The binder, an antibody Fv, covers the C-terminal tail and a nearby loop of the HPr-rel-A system PqqD family peptide chaperone, a surface rich in arginine and phenylalanine. Nothing here is measured in a lab: every structure and outcome is computed.

Target sequence: MERVEAELFTDGGNDAVVRLPGRNFPGVLIQGDTLSILRTDVAELIELCAAGDLEEARHAASLLHADLDEKLLRYTDALDAHGIRRPFF

Starting design: VH: QVQLLESGGGLVQPGRSLRLSCAASGFSLRDYVMHWVRQPPGKGLEWVSGSDESGVVIVYADSVKGRFTISRDSAKNSLHLQMNSLRVEDTALYYCAKQIEYDYGDDDYPMAIDIWGQGTMVTVSS VL: AIRMTQSPSSLSASVGDRVTITCRASQSIGIDLNWYQQKPGKAPNLLIYAASRLQSGVPSRFSGSGSGTDFTLTISSLQPEDFATYYCQQSFSRPYTFGGGTKVEIK

Here is the predicted structure of the unmutated complex.
């Protein structure tokens, strides 16, 4: 285990925006339980596609996309507030 | 060999529409941010629009917003620009352009354009 | 949108001269500035990105410097093939804006 100082750009809650030492751009801290739920949501989408249930697959995909969009919005808002360019288009 | 080839330009009256196409060869469009850049005759370069790799994030210059629509056709590996309500000031050579390769590494995401097509000329006059 | 001001708008120089072109942003853009070369009748070519990084295949006589609002492109010894128009472009914030261009003419 190594202890490091990092820059925190949000509160310390879920999906905190943090820049580790030596990095040019911040990252998003995703909690392990949140990450496990994301994996499960993708697995459900895969099963819906395999079953040919395309309407439900589209709905599941839309919810997943909205969740990721929300995390990226939090990220870009934090970067904008601190004058940091986003590292993506 | 990496190439971009634009087509669909021409002479049209104000208020009409044109659809530009850009065929990519030697790489997959789904891997790169793509841009349209225009150059009025005898003038400088003007950024028009960009699309992220997925086609989800799309941005337009204020001068074309609401009139132009950028889109991708993954099956044909092509980029398109639908230009509606054309104005005389839209007269320009339109370039399709590929952003430099994106590295998923932590610190290197250059936003420069490394590959340009030859351009397709759009002339809007009555 | 971030305004990019290039100067001079044109210049004449002799082969072998050192040429300096400047670009000023209306707000800080860090190092997110690119330089392009465009020869008559041709598409632009990328010369420099991230203010100072030379694109592959670009001769070492080209160099870039600056950060924040003031940027410079230098050609250390002008060659006949460097007769072109040069554009800066900020890539800090969308929309990505270009400078007005600098036409370099061989005397």
């Amino acid at each position: 285990m190594e202890r490091v100082e990092a820059e925190l750009f949000t509160d310390g809650g879920n999906d905190a925006v943090v820049r580790l030492p030596g990095r040019n751009f911040p990252g998003v801290l995703i909690q392990g339980d949140t990450l496990s739920i994301l994996r499960t949501d993708v697995a459900e989408l895969i099963e819906l596609c395999a079953a040919g249930d395309l309407e439900e697959a589209r709905h599941a995909a839309s919810l997943l996309h909205a969740d990721l969009d929300e995390k990226l919005l939090r990220y870009t808002d934090a970067l904008d507030a601190h004058g940091i360019r986003r590292p993506f288009f | 060999q990496v190439q971009l080839l634009e087509s669909g330009g021409g002479l049209v009256q104000p208020g009409r529409s044109l659809r530009l196409s850009c065929a990519a060869s030697g790489f997959s469009l789904r891997d790169y941010v793509m841009h349209w850049v225009r150059q009025p005759p005898g003038k400088g370069l003007e950024w028009v629009s960009g699309s992220d790799e997925s086609g989800v994030v799309i941005v337009y210059a204020d001068s074309v917003k609401g009139r132009f629509t950028i889109s991708r056709d993954s099956a044909k590996n092509s980029l398109h620009l639908q230009m509606n309500s054309l104005r005389v000031e839209d007269t320009a050579l339109y370039y399709c352009a590929k952003q430099i390769e994106y590295d998923y590494g932590d610190d290197d995401y250059p936003m420069a354009i490394d590959i340009w097509g030859q351009g397709t000329m759009v002339t809007v006059s009555s | 949108a971030i305004r990019m001001t290039q100067s001079p708008s044109s210049l004449s120089a002799s082969v072998g001269d050192r040429v300096t072109i400047t670009c000023r942003a209306s707000q800080s853009i860090g190092i997110d500035l690119n330089w392009y070369q465009q020869k008559p009748g041709k598409a632009p070519n990328l010369l420099i990105y991230a203010a100072s990084r030379l694109q592959s295949g670009v001769p070492s006589r080209f160099s870039g410097s600056g950060s924040g609002t003031d940027f410079t492109l230098t050609i250390s010894s002008l060659q006949p093939e460097d007769f072109a128009t040069y554009y800066c472009q900020q890539s800090f914030s969308r929309p990505y804006t270009f400078g007005g261009g600098t036409k370099v003419e061989i005397k």

HC and LC mark the binder's heavy and light chains, each numbered sequentially, and residues without a chain label are the target's. Initially, F89 sits among HC V33, H35, W47, D52, V57, V59 and M111 and LC R94 and Y96. CDR-H3 reaches R23, N24, F25 and P87, while LC D32 forms a salt bridge with R85.

Swap in HC V to T at position 57, I to K at 58 and E to P at 101, and predicted binding stays about the same as the starting design's. In CDR-H2, threonine is close to valine in shape and still rests against F89. The other positions make no lasting target contact before or after. The starting design stays.

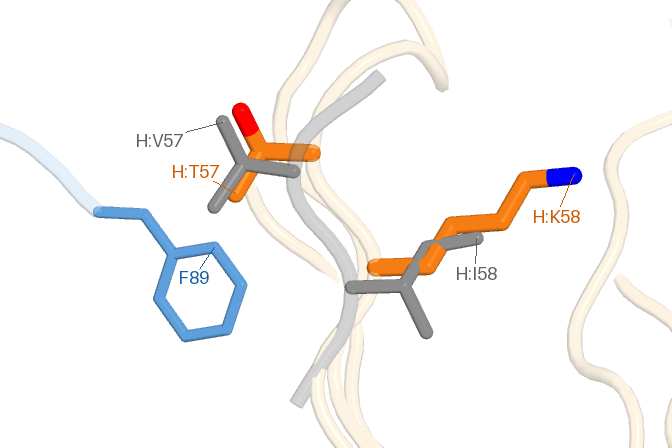
HC V to T at 57 and I to K at 58 with F89, old side chains gray, new ones orange and target residues blue. Each close-up shows one of several predicted models, with close polar atoms joined by dashes; the text counts only contacts that most of the models share.

If HC G to R at position 50, Y to L at 102 and D to N at 107 are made, the binder is predicted to bind far worse. No reliable pose emerges. HC G50 lies at the edge of F89, where arginine may not fit, and HC D107 normally hydrogen-bonds to the backbone of N24 and F25. HC Y102 has no stable contact to lose. The cause cannot be isolated.

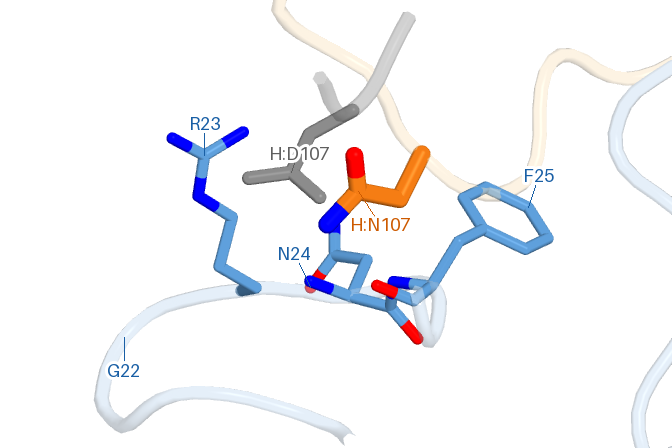
HC D to N at 107, overlaid on the earlier pose, with G22, R23, N24 and F25.

The variant with HC D to I at position 52 is judged a weaker binder in the prediction. The CDR-H2 aspartate lies against F89, but with isoleucine the model cannot place the binder with confidence. A hydrophobic side chain might seem suited to phenylalanine, yet this loop may need aspartate's polarity or shape.

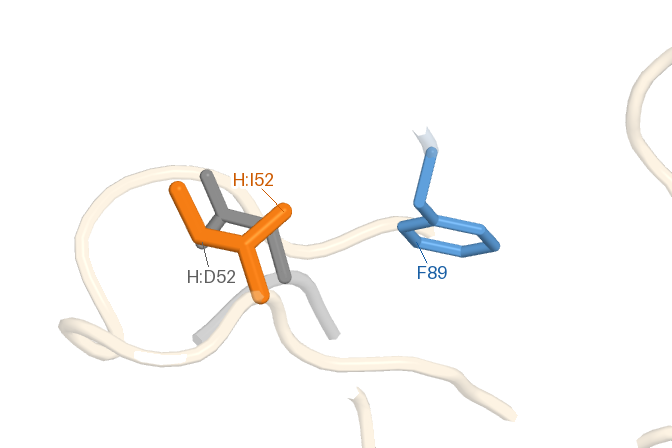
HC D to I at 52, with F89.

Swap in HC Y to N at position 109 and modelled binding is about level with the best design so far. This CDR-H3 residue keeps its backbone hydrogen bond to R85 and its contact with P87, and adds a bond to the P87 backbone. HC Y102 and M111 also gain contacts with the tail. The ring seems dispensable, but the change is not kept.

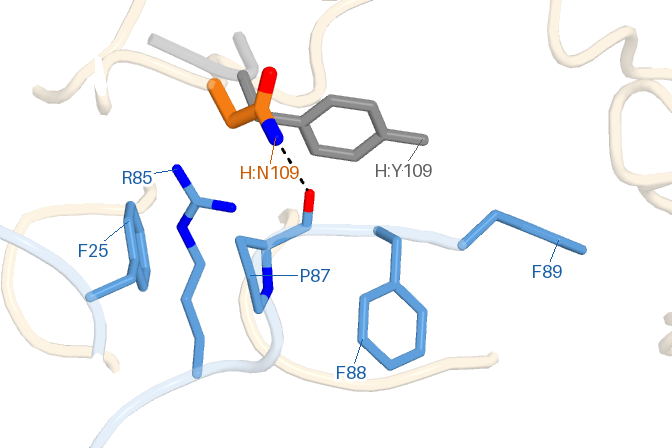
HC Y to N at 109, with F25, R85, P87, F88 and F89.

If HC V to E at position 56 is made, the binder is expected to bind better. Valine in CDR-H2 only grazes H65, on a target helix, whereas the longer glutamate hydrogen-bonds to it. That bond probably outweighs repulsion from nearby D69. HC M111 also gains contact with F88. The change is carried forward.

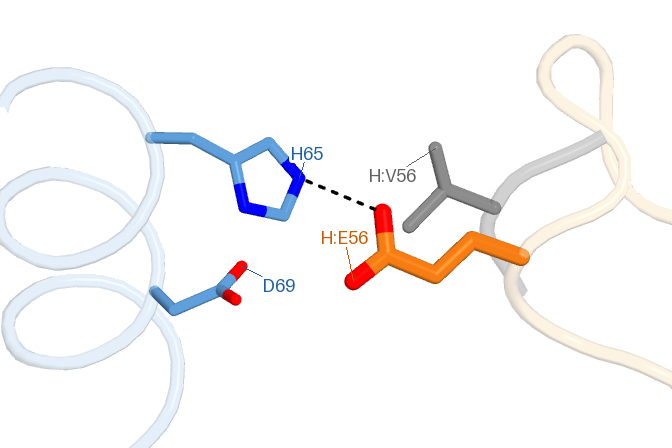
HC V to E at 56, with H65 and D69.

The variant with HC V to T at position 57, D to L at 108 and Y to I at 109 is predicted to bind better than the best design so far. HC T57 and I109 preserve their predecessors' contacts. HC D108 only skims N24, F25 and R85, while HC L108 hydrogen-bonds to R85 through its backbone. Better seating of CDR-H3 may explain the gain, though no change is isolated. All three are kept.

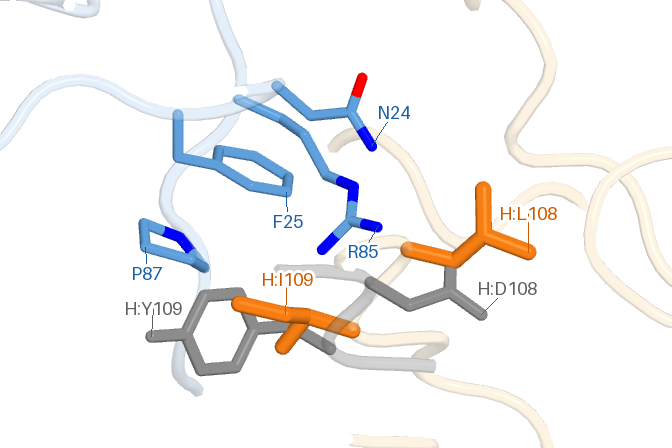
HC Y to I at 109 and D to L at 108, with N24, F25, R85 and P87.

Swap in HC V to M at position 33, HC G to A at 50 and LC R to V at 94, and predicted binding becomes far weaker. All three original residues border F89, and the variant has no dependable pose. Enlarging the two HC side chains may crowd the ring, although the LC change could contribute.

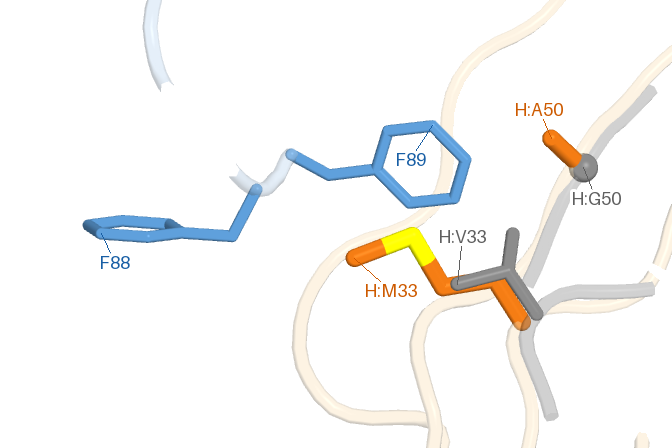
HC V to M at 33 and G to A at 50, with F88 and F89.

If HC D to L at position 107, HC M to Y at 111 and LC D to Q at 32 are made, modelled binding is far worse. The model finds no convincing pose. Leucine cannot hydrogen-bond to N24 through its side chain, tyrosine puts a rigid ring where methionine fits against P87 and F88, and glutamine gives up the salt bridge with R85. Any of these could matter.

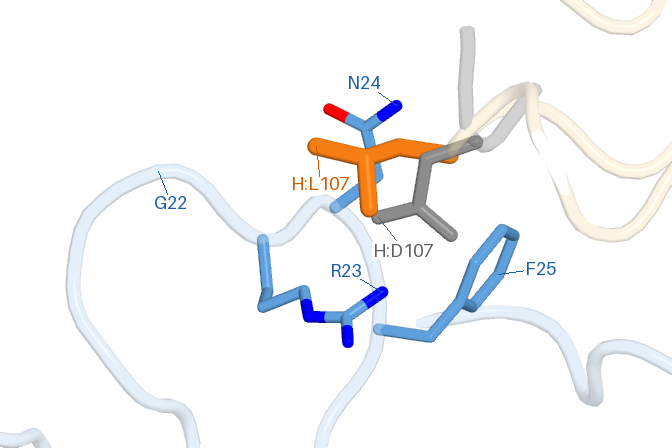
HC D to L at 107, overlaid on the earlier pose, with G22, R23, N24 and F25.

The variant with HC I to L at position 109, LC R to V at 94 and LC Y to R at 96 is computed to bind worse. HC L109 keeps the contacts with F25, P87 and R85. In CDR-L3, valine removes a positive charge near R86, but arginine introduces another beside F89. Both still touch that ring, while framework HC W47 loses it, suggesting a disturbed pocket.

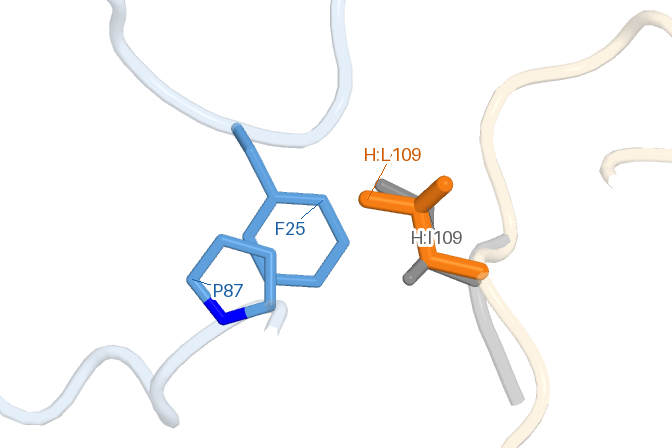
HC I to L at 109, with F25 and P87.

Swap in HC I to N at position 109, LC D to Y at 32 and LC S to E at 91, and the binder ends up stronger in the prediction. In CDR-L1, tyrosine gives up the salt bridge but still lies against R85. In CDR-L3, glutamate replaces a marginal serine contact with a salt bridge and a backbone hydrogen bond to R85, so the acidic partner moves, perhaps to a better spot. HC N109 keeps isoleucine's contacts, while HC D52 leaves F89 and HC M111 leaves P87. All three changes are carried forward.

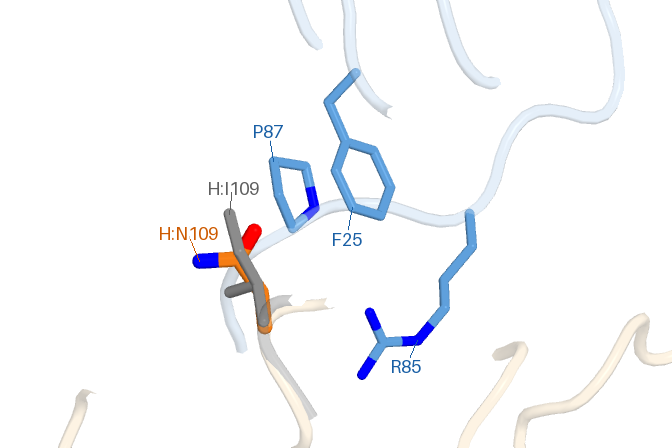
HC I to N at 109, with F25, R85 and P87.

If HC G to S at position 105 is made, the binder is expected to bind about equally well. Neither residue holds a contact with the target from this part of CDR-H3. HC D107 gains a salt bridge with R23, with no clear benefit, and glycine stays.

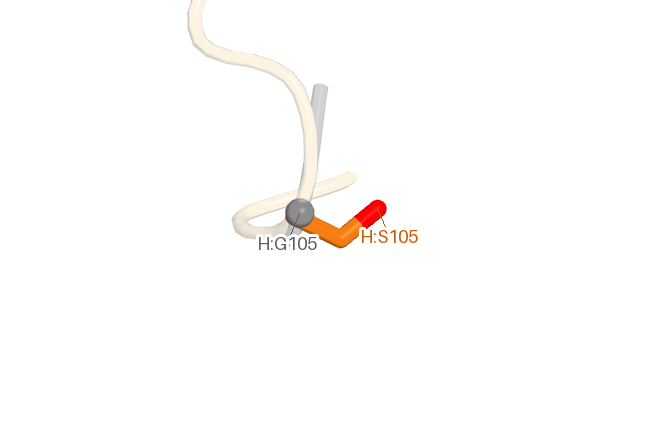
HC G to S at 105, with no target residue near enough to be drawn.

The variant with LC R to Q at position 94, P to V at 95 and Y to H at 96 is judged a better binder in the prediction. Neutral glutamine leaves F89 and settles against R86, plausibly relieving the repulsion between two arginines. Histidine keeps a ring against F89, and position 95 stays off the target. HC Y102 now touches F88 and bonds to the F89 backbone, and HC D107 pairs with R23. The three changes are kept together.

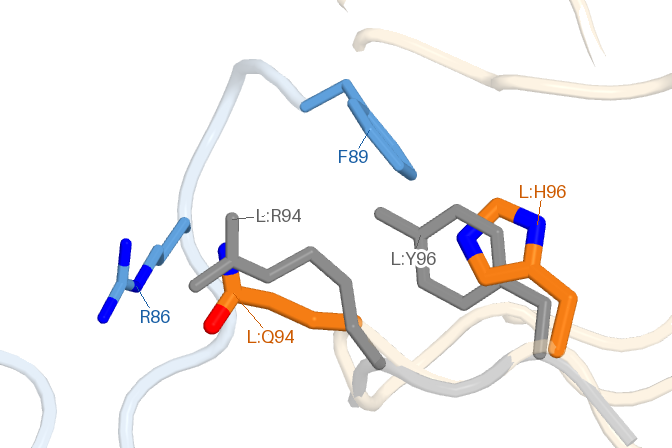
LC R to Q at 94 and Y to H at 96, with R86 and F89.

Swap in HC V to I at position 33, HC G to L at 50 and LC Y to R at 32, and expected binding falls sharply. No trustworthy pose remains. The HC changes again add bulk beside F89. LC Y32, which by now hydrogen-bonds to N24 as well as touching R85, gives way to a positive charge that R85 may repel.

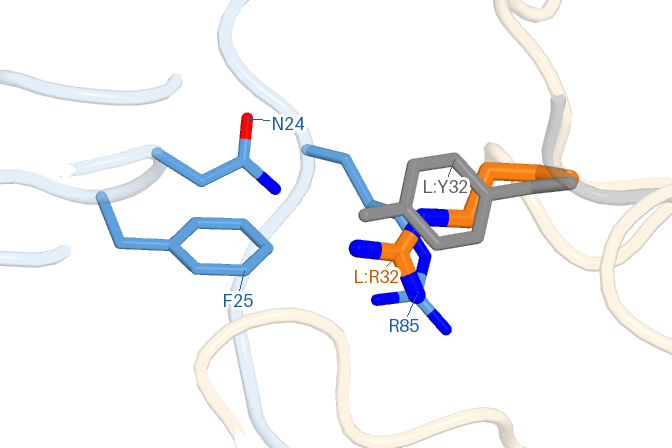
LC Y to R at 32, overlaid on the earlier pose, with N24, F25 and R85.

If LC Y to D at position 32, E to A at 91 and Q to R at 94 are made, the binder is predicted to bind far worse. Aspartate restores its salt bridge with R85 but lacks tyrosine's bond to N24, alanine hardly reaches R85, and arginine again puts like charge near R86. HC W47 loses F89, and HC M111 loses both R85 and F89. A salt bridge from position 32 apparently cannot make up for all this.

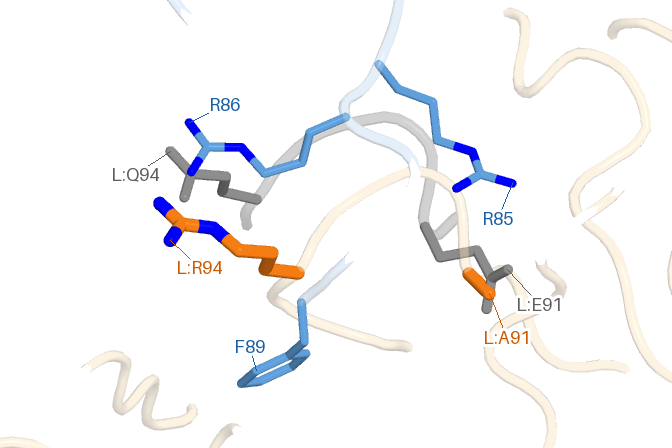
LC Q to R at 94 and E to A at 91, with R85, R86 and F89.

The variant with HC S to R at position 51, HC M to E at 111 and LC Q to V at 94 is computed to bind far worse. HC R51 only brushes F89, as serine does, and LC V94 still touches R86. HC E111 gains a salt bridge with R85 and a bond to the F89 backbone, but loses F88. HC W47, HC Y102 and LC H96 all lose their links to F89, so a charge in this hydrophobic cluster may cost more than it brings.

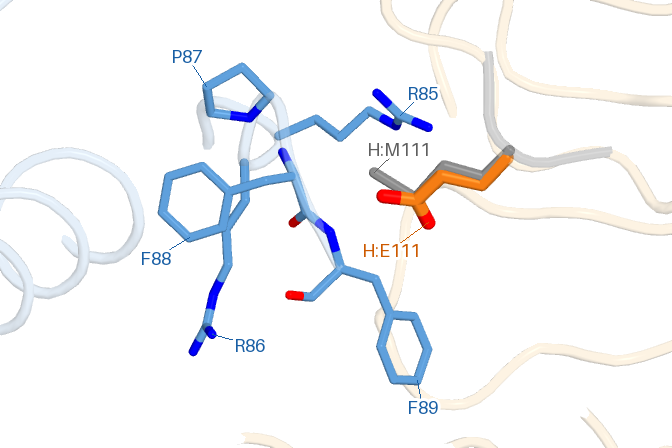
HC M to E at 111, with R85, R86, P87, F88 and F89.

The best design overall carries HC E56, T57, L108 and N109 and LC Y32, E91, Q94, V95 and H96. It is predicted to bind far better than the starting design, with moderate confidence in its interface.

Final design: VH: QVQLLESGGGLVQPGRSLRLSCAASGFSLRDYVMHWVRQPPGKGLEWVSGSDESGETIVYADSVKGRFTISRDSAKNSLHLQMNSLRVEDTALYYCAKQIEYDYGDDLNPMAIDIWGQGTMVTVSS VL: AIRMTQSPSSLSASVGDRVTITCRASQSIGIYLNWYQQKPGKAPNLLIYAASRLQSGVPSRFSGSGSGTDFTLTISSLQPEDFATYYCQQEFSQVHTFGGGTKVEIK

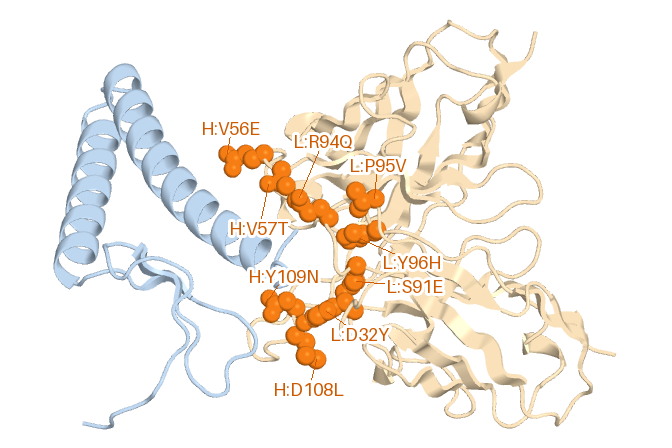
The whole final complex, with the target pale blue, the binder pale orange and side chains that differ from the start as orange spheres.

The predictions favor a snug, largely uncharged pocket for F89, lined by HC V33, H35, W47, T57, V59 and M111 and LC H96, with HC Y102 against F88. Around R85 they favor an acid at LC 91, aromatic rings at LC 32 and 92, and backbone hydrogen bonds from HC 108 and 109, the latter tolerating varied side chains. They also favor aspartate at HC 107 for R23 and N24, neutral glutamine at LC 94 beside R86, and glutamate at HC 56 to reach H65.

They disfavor isoleucine at HC 52 and, on the evidence of combined changes only, larger residues at HC 33 and 50, replacing methionine at HC 111, and arginine at LC 32, 94 or 96. Added polar contacts appear to help only while the pocket around F89 holds together.